A tyrosine, ringed by binder side chains in the starting complex, is the landmark of this site on a DUF2815 family protein from Veillonella. Its partner is a helical minibinder of 88 residues. All structures here are models, and every effect on binding is predicted from them rather than measured.

Target sequence: MAKQKLGKDFMLSGTACWAHTDSPETYEGNEIGYSIMVKLESDEKTEAFKNALEELFNEAEAQLDKKVNRKVPINLAVKEDKEYGECFKAKTKHEFKDKTTGEIVKRTLRVFDKYGEPLPKGTKIGNGSKVKVKVTADPYIMSSKNYGITLRLNAVLVEELKEYTGGGSTAEDFGFEVAQKPDNDFDDEAVEW

Starting binder: GPWYYLLFELFQQLEGEEEEFFELFREQILDFLREAEEEDDEEVVEEEAKEFLEDLKEALEEYLENGEDNELAEQMLQRIEKALEYDV

The two are predicted to dock like this:
């Protein structure tokens, strides 16, 4: 049946992982759109967002005109990452078909730096970057045992960019413990050799 | 395994489908395929694939039962049922 206006916008703040924001992700040679996973700033915020998403689904359920089996867990767009734990995955298409002309129209994801300026083309958002992500949470019922929320990716702002190197770029990325410099008001290291 | 080829073919077949049910179906197949590629234990992957196929089967059965005469959904259901019957 026709979809009602059920979606709700949210802003997610946290740590990005597995971002595909400068070019579409591919799978076996097929472009599958833009995506990003976000680890929220704390377990408390993660649980609060899960609760907000479940509340949204509950409010929308009557309008979806389908029954759900509440013994089956609701899908809240959570993905378990081996390194980051529970993250929320947001995604959007890289193209759409114009309903009037039938032509395929390509879409680019809007990505901004911390000053609100467009992030330069080709910039990859590395795992560990701090981001703000605007999403629309859309309720759905695919079947009585398959229901929940999808997160549609609208825009990304990069607060702190960690360069994507595929293997790390700092000593700590490689697991090295680094010394802290002492307070150098008197610079004892430079004197004592 | 034979579930990989079935799921990948369904993923490709569903490209461009605009009905919400099929878009969600395709996205869930993709998610499963990506997660299965990251799992090292083949026995775990095989069991998870069977459970996933059974879940997809149930979704298609409900879709068709709700009065949606749809040749694509019927074809997909038949292929999934066949794959589940070849339990070797």
């Amino acid at each position: 049946m026709a979809k009602q206006k059920l979606g709700k916008d949210f802003m997610l703040s946290g740590t990005a992982c597995w971002a595909h924001t400068d070019s579409p992700e591919t799978y076996e040679g097929n472009e599958i759109g833009y995506s990003i996973m976000v680890k929220l700033e704390s377990d408390e915020k993660t649980e609060a967002f899960k609760n907000a998403l479940e509340e949204l689904f509950n409010e929308a359920e009557a309008q979806l005109d389908k029954k759900v089996n509440r013994k089956v867990p609701i899908n809240l767009a959570v993905k378990e990452d081996k390194e980051y734990g529970e993250c929320f995955k947001a995604k959007t298409k890289h193209e759409f078909k114009d309903k009037t002309t039938g032509e395929i129209v390509k879409r680019t994801l809007r990505v901004f730096d911390k000053y609100g300026e467009p992030l330069p083309k080709g910039t990859k958002i590395g795992n560990g970057s701090k981001v703000k992500v605007k999403v629309t949470a859309d309720p759905y019922i695919m079947s009585s045992k398959n229901y929940g929320i999808t997160l549609r990716l609208n825009a990304v702002l990069v607060e702190e960019l960690k360069e994507y190197t595929g293997g790390g770029s700092t000593a700590e990325d490689f697991g090295f413990e680094v010394a802290q410099k002492p307070d150098n008001d008197f610079d004892d290291e430079a004197v004592e050799w | 395994g034979p579930w990989y080829y079935l799921l990948f073919e369904l993923f490709q077949q569903l490209e461009g489908e605009e009905e919400e049910f099929f878009e969600l179906f395709r996205e869930q197949i993709l998610d499963f395929l990506r997660e299965a590629e990251e799992e090292d234990d083949e026995e775990v992957v095989e069991e998870e694939a069977k459970e996933f196929l059974e879940d997809l089967k149930e979704a298609l059965e409900e879709y068709l039962e709700n009065g949606e005469d749809n040749e694509l959904a019927e074809q997909m259901l038949q292929r999934i049922e066949k794959a589940l019957e070849y339990d070797v």

The tyrosine is target Y27, which lies against binder F8 and F11 of helix 1 and L30, L33, R34 and E37 of helix 2. Target M142 centers a second patch, covered by binder F21, L24, F25, Q28 and A59. Binder carboxylates pair with target K79, K91, K93 and K145. Each variant is built on the current lead, initially this design, and compared with it.

The variant with F21Y, E23Q, E37G and E62A receives a predicted verdict of detrimental. Binder Y21 only grazes target M142, and neutral Q23 gives up the salt bridge to target K93. G37 and A62 lack the side chains that hydrogen-bonded to target Y27 and S144. New hydrogen bonds elsewhere apparently do not compensate.

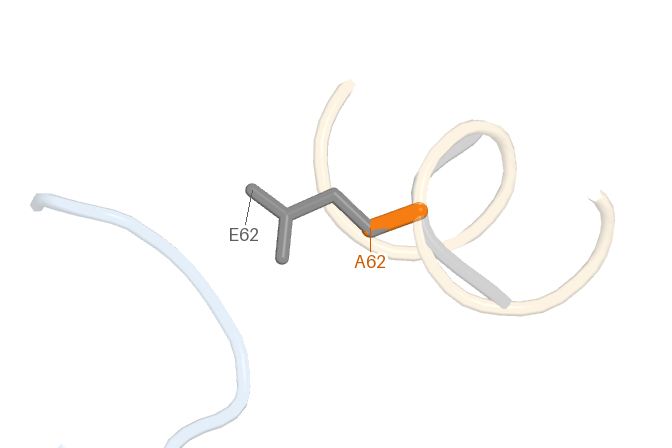
E62A, with the old binder laid onto the new pose and no target residue near enough to draw; close-ups show old side chains gray, new ones orange and target residues blue. The close-ups each come from a single predicted structure, whose polar contacts are dashed; only those that persist from model to model count as bonds in the text.

Taken together, F11H, L24M and A59L appear to disfavor binding strongly in the prediction. No reliable pose emerges, so any explanation rests on the old contacts. Binder F11 covered target Y27, N30 and I32, where histidine is more polar, and A59 met target M142, where leucine may be too bulky.

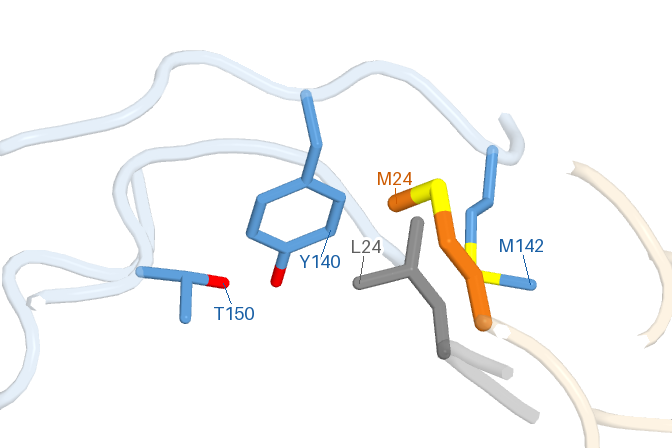
L24M beside target Y140, M142 and T150.

With F11E, Q12E, D31N and L33M installed, the current lead is expected to remain by far the better binder. Binder E11 abandons the phenylalanine's contacts, N31 cannot keep the salt bridges to target K79 and K91, and the pose shifts. M33 adds contact with target I32, while position 12 stays clear of the target.

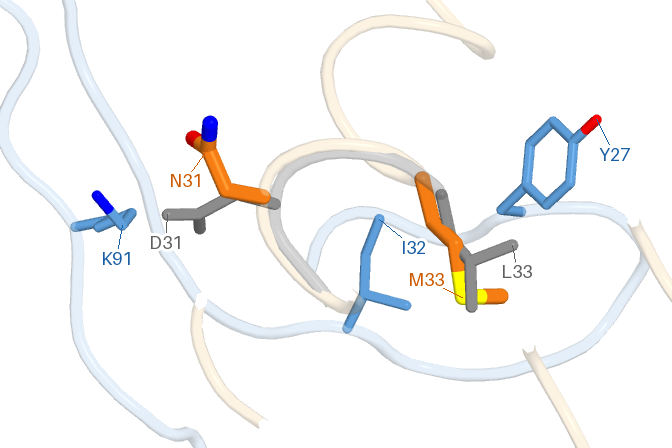
D31N and L33M with target Y27, I32 and K91, the old binder laid onto the new pose.

The modelled grip of the variant with F21L, L30Q and E58K loosens sharply. Binder L21 falls short of target M142, and polar Q30 retains target I32 but loses Y27. In helix 3, K58 reverses the charge that paired with target K145. Both patches thus lose nonpolar contacts.

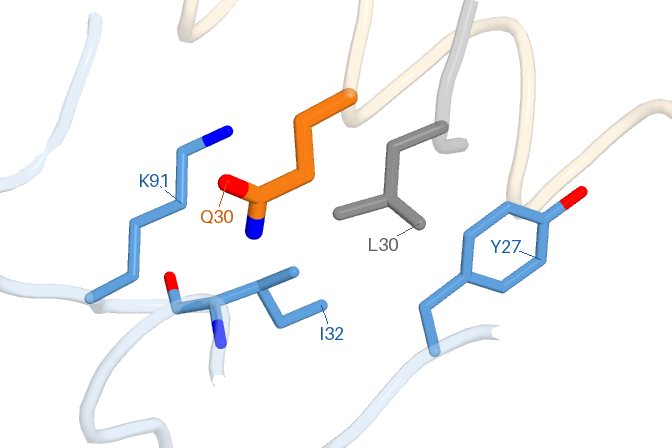
L30Q near target Y27, I32 and K91.

For E27K, L33I, E35L and E62S, the computed verdict is strongly detrimental. Binder I33 still rests on target Y27, but the other replacements remove carboxylates that engaged target K91, K79 and S144. Binder D31 also parts from target K79, suggesting that the lysine-rich surface is left short of acidic partners.

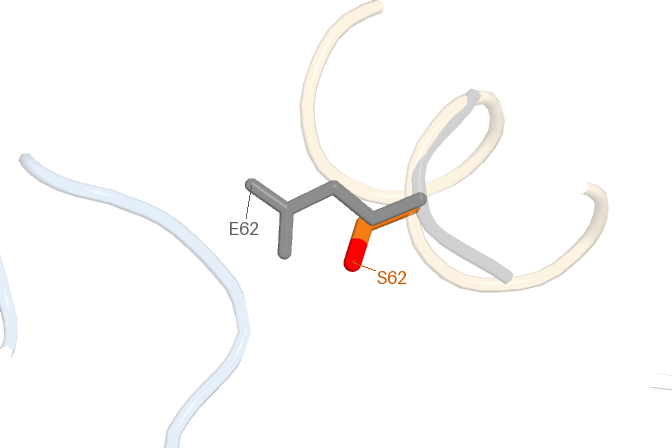
E62S, with the old binder laid onto the new pose and no target residue within drawing range.

As a set, F21L, R34G and E62D are predicted to disfavor binding. Binder R34 both lay against target Y27 and paired with target E25, and glycine does neither. The shorter L21 and D62 lose hold of the target's M142 patch and adjoining loop, and the pose shifts.

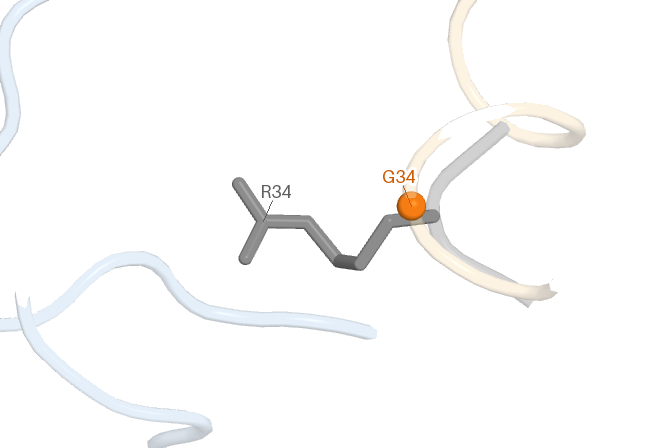
R34G, with the old binder laid onto the new pose and no target residue close enough to show.

If E18R, E20L, L24V and L30E go in, the current lead is predicted to stay the better binder. Binder R18 and L20 find target F96 and D138, and V24 keeps Y140 and M142 while adding T150. E30, however, leaves target Y27 and scarcely reaches I32. A charge in this nonpolar spot plausibly outweighs the gains.

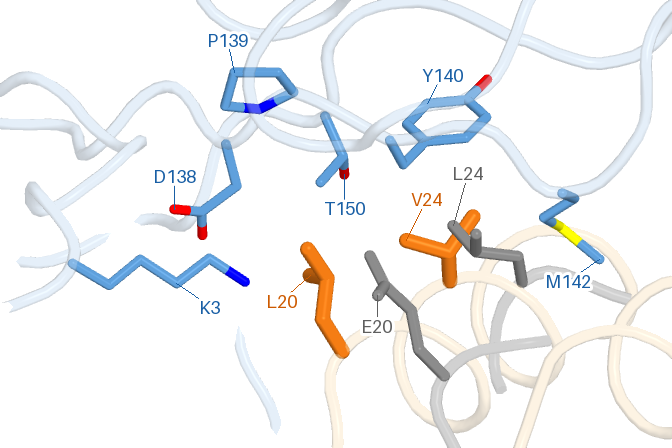
L24V and E20L with target K3, D138, Y140, M142 and T150.

With E15A, E20D and L24D, the predicted grip slackens greatly. Binder positions 15 and 20 give up only glancing contacts. D24 is the likelier cause, since it trades the nonpolar surfaces of target Y140 and M142 for a salt bridge to target K3.

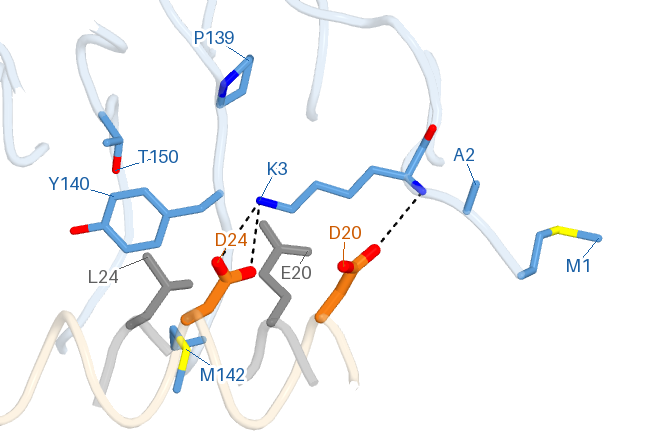
L24D and E20D with target K3, Y140, M142 and T150.

The combination of F8S, F21L, E58S and A59G is computed to be highly detrimental. Every side chain shrinks. Binder S8 leaves target Y27 and E28, L21 and G59 retreat from target M142, and S58 forfeits the salt bridge to target K145.

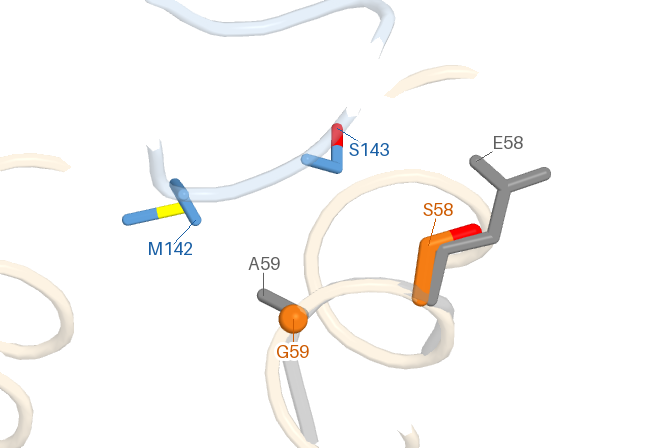
E58S and A59G near target M142 and S143, the old binder laid onto the new pose.

Considered jointly, F11V, E15F and D31F appear to weaken predicted binding severely. Binder V11 makes none of the phenylalanine's contacts, suggesting that position 11 needs reach as well as hydrophobicity. F31 loses the aspartate's lysine partners, and F15 gains only a contact with target E95.

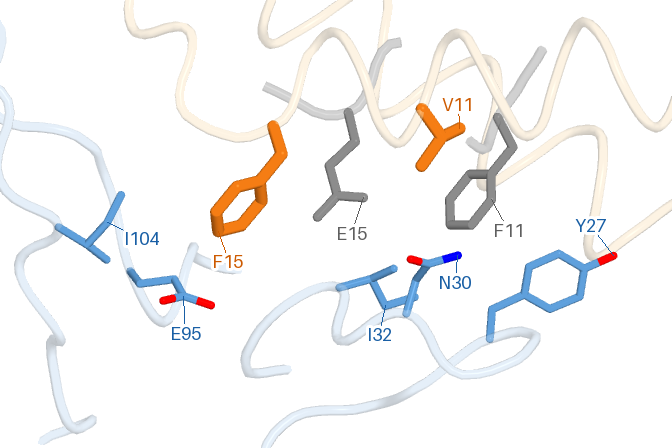
F11V and E15F with target Y27, N30, I32, E95 and I104.

Should Q28M, R34V, A59S and E62D be adopted, the variant is expected to trail the current lead. Binder M28 exchanges a hydrogen bond to target N146 for contact with Y140, and S59 bonds to the backbone of target M142. V34 keeps target Y27 but cannot pair with E25, and D62 loses the bonds to target S144. Lost polar pairings may account for the deficit.

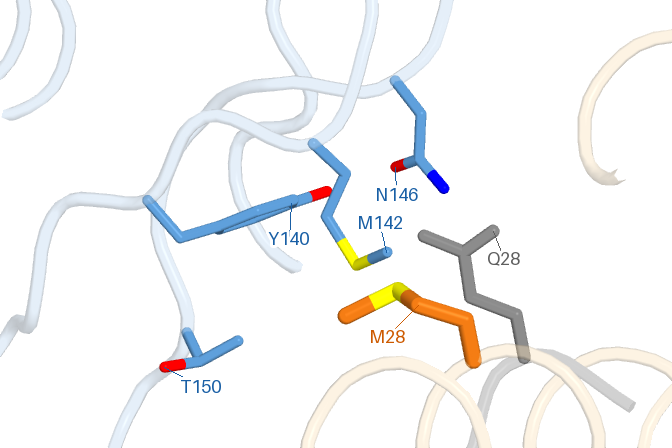
Q28M among target Y140, M142, N146 and T150.

The predicted hold of the variant with E27K, L33D and E58I weakens drastically. Modelling finds no dependable pose. Binder positions 27 and 58 previously paired with target K91 and K145, and position 33 offered target Y27 a nonpolar surface, so each replacement discards a chemical match.

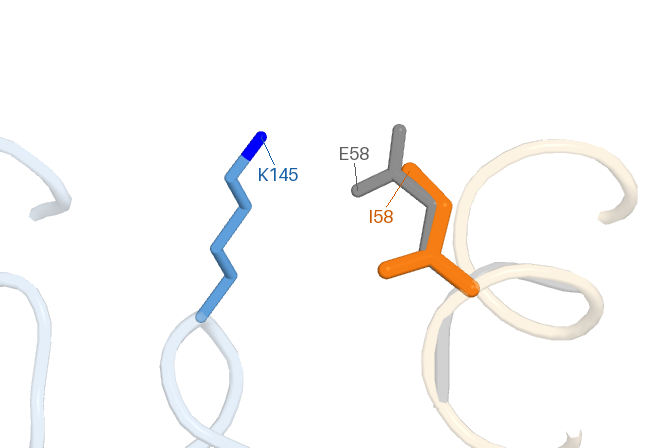
E58I and target K145, with the variant laid onto the earlier design's pose.

For Q12H, E20H and Q28S, the predicted verdict is roughly inconsequential, and the current lead stays. Neither binder histidine engages the target. S28 loses contact with target M142 yet preserves the hydrogen bond to N146, so a small polar residue seems tolerable here.

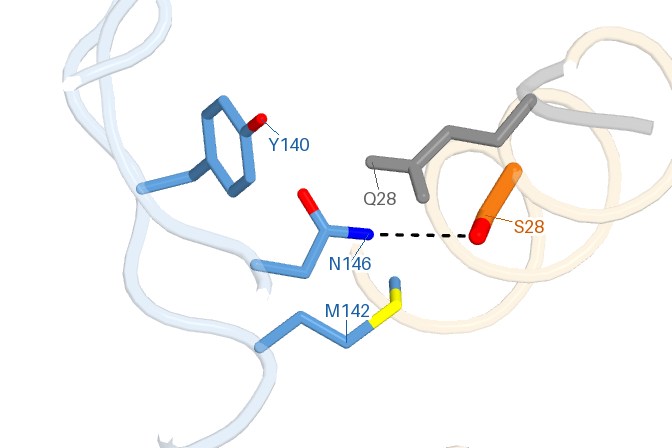
Q28S beside target Y140, M142 and N146.

Taken as a group, F8K, E18Y, E27D and L30V are predicted to favor binding. Binder K8 trades contact with target Y27 for a salt bridge to E28. In the loop, where glutamate merely brushed target K97, Y18 lies against E95, F96, K97 and I104 and hydrogen-bonds to E95. D27 stays against target K91 but takes over the salt bridge to K93 from binder E23, while V30 keeps target Y27 and I32. The broad tyrosine contact is an attractive explanation, though no variant isolates it. All four replacements pass into the new current lead.

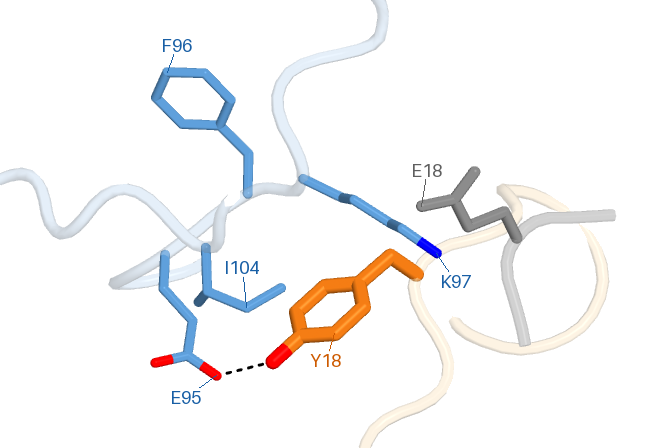
E18Y against target E95, F96, K97 and I104.

If F11D, L24I, Q28L and R34H are added, the current lead is expected to bind far better than the variant. No trustworthy pose results. Aspartate removes the binder ring beside target Y27, L28 cannot hydrogen-bond to target Y140 or N146, and H34 is a poor substitute for the cation facing target E25.

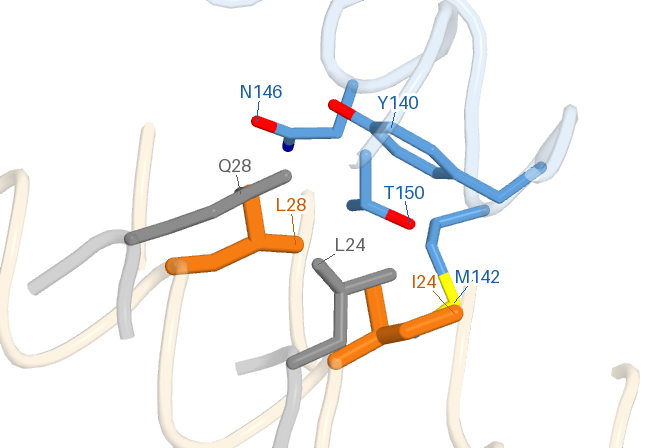
Q28L and L24I near target Y140, M142, N146 and T150.

With R34K, A49S and D55I, the computed grip tightens. Binder K34 keeps target E25 and Y27, although it loses a backbone hydrogen bond to T26 and approaches the like charge of K89. Position 49 touches nothing before or after. Where aspartate only skimmed target K145, I55 settles against N146, perhaps supplying the gain. This variant becomes the current lead.

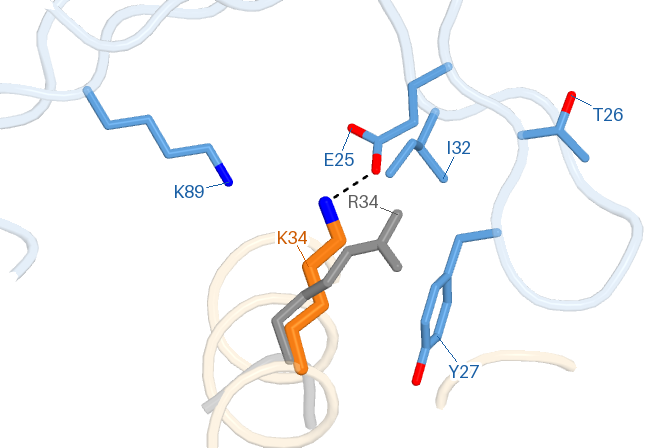
R34K with target E25, T26, Y27, I32 and K89.

The variant with L24I, F25Y, Q28R and E62N is predicted to be strongly detrimental. Binder I24 retains its partners and N62 bonds to the backbone of target M142, but Y25 withdraws from that methionine. R28 loses target N146 and brings positive charge near K91, a likely source of repulsion.

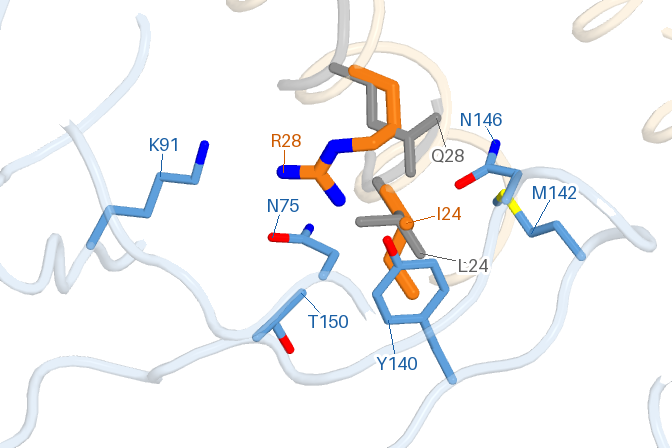
L24I and Q28R with target K91, Y140, M142, N146 and T150.

Together, L7P, E15V and L33N appear to disfavor binding in the model. Binder V15 gains contact with target N30, and N33 adds a hydrogen bond to target Y27, so their contacts do not explain the decline. P7 misses the target, as leucine did, but may distort helix 1, where Q12 loses its bond to the backbone of target E28.

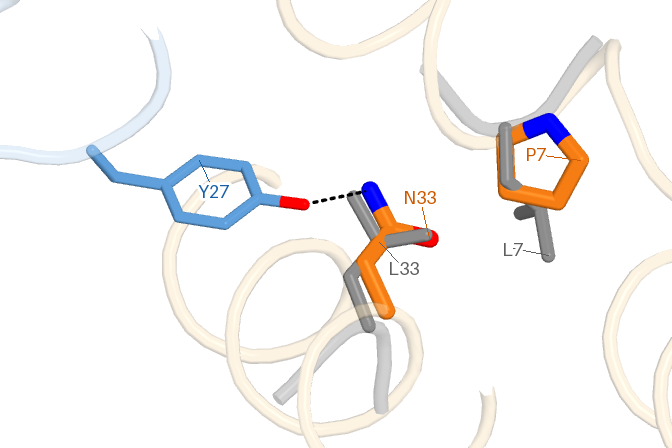
L33N and L7P, with target Y27.

The best design overall carries F8K, E18Y, E27D, L30V, R34K, A49S and D55I. It is predicted to bind better than the start, through a confidently modelled interface.

Final binder: GPWYYLLKELFQQLEGEYEEFFELFRDQIVDFLKEAEEEDDEEVVEEESKEFLEILKEALEEYLENGEDNELAEQMLQRIEKALEYDV

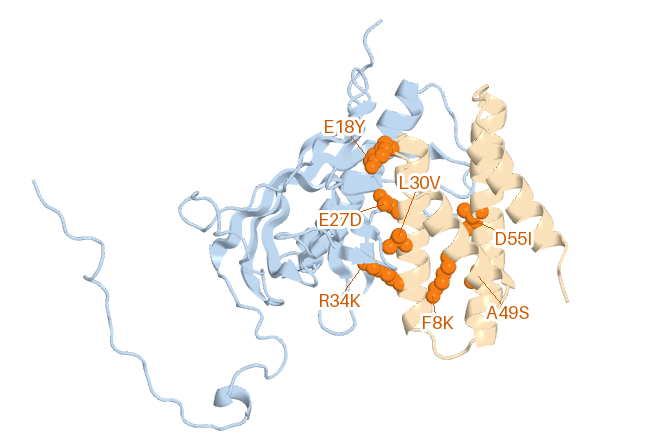
The final complex, with the target pale blue, the binder pale orange and side chains that differ from the start as orange spheres.

Because replacements come in groups, preferences at single positions are inferences. The predictions favor nonpolar cover on both patches: binder F11, L33 and leucine or valine at 30 around target Y27, and binder F21, L24, F25 and A59 around target M142. They also favor tyrosine at binder 18 against target E95 to K97 and I104, with isoleucine at 55 beside target N146.

Around these contacts, the models prefer acids at binder 27, 31 and 35 facing the target's lysines, and glutamates at 58 and 62 beside its S143 loop. Cations suit binder 8 and 34, opposite target E28 and E25, and glutamine or serine at 28 can bond to target N146. The predictions argue against losing the ring at binder 11 or 21, placing acids at 24, 30 or 33, turning positive charge toward the target's lysines, and putting proline in helix 1.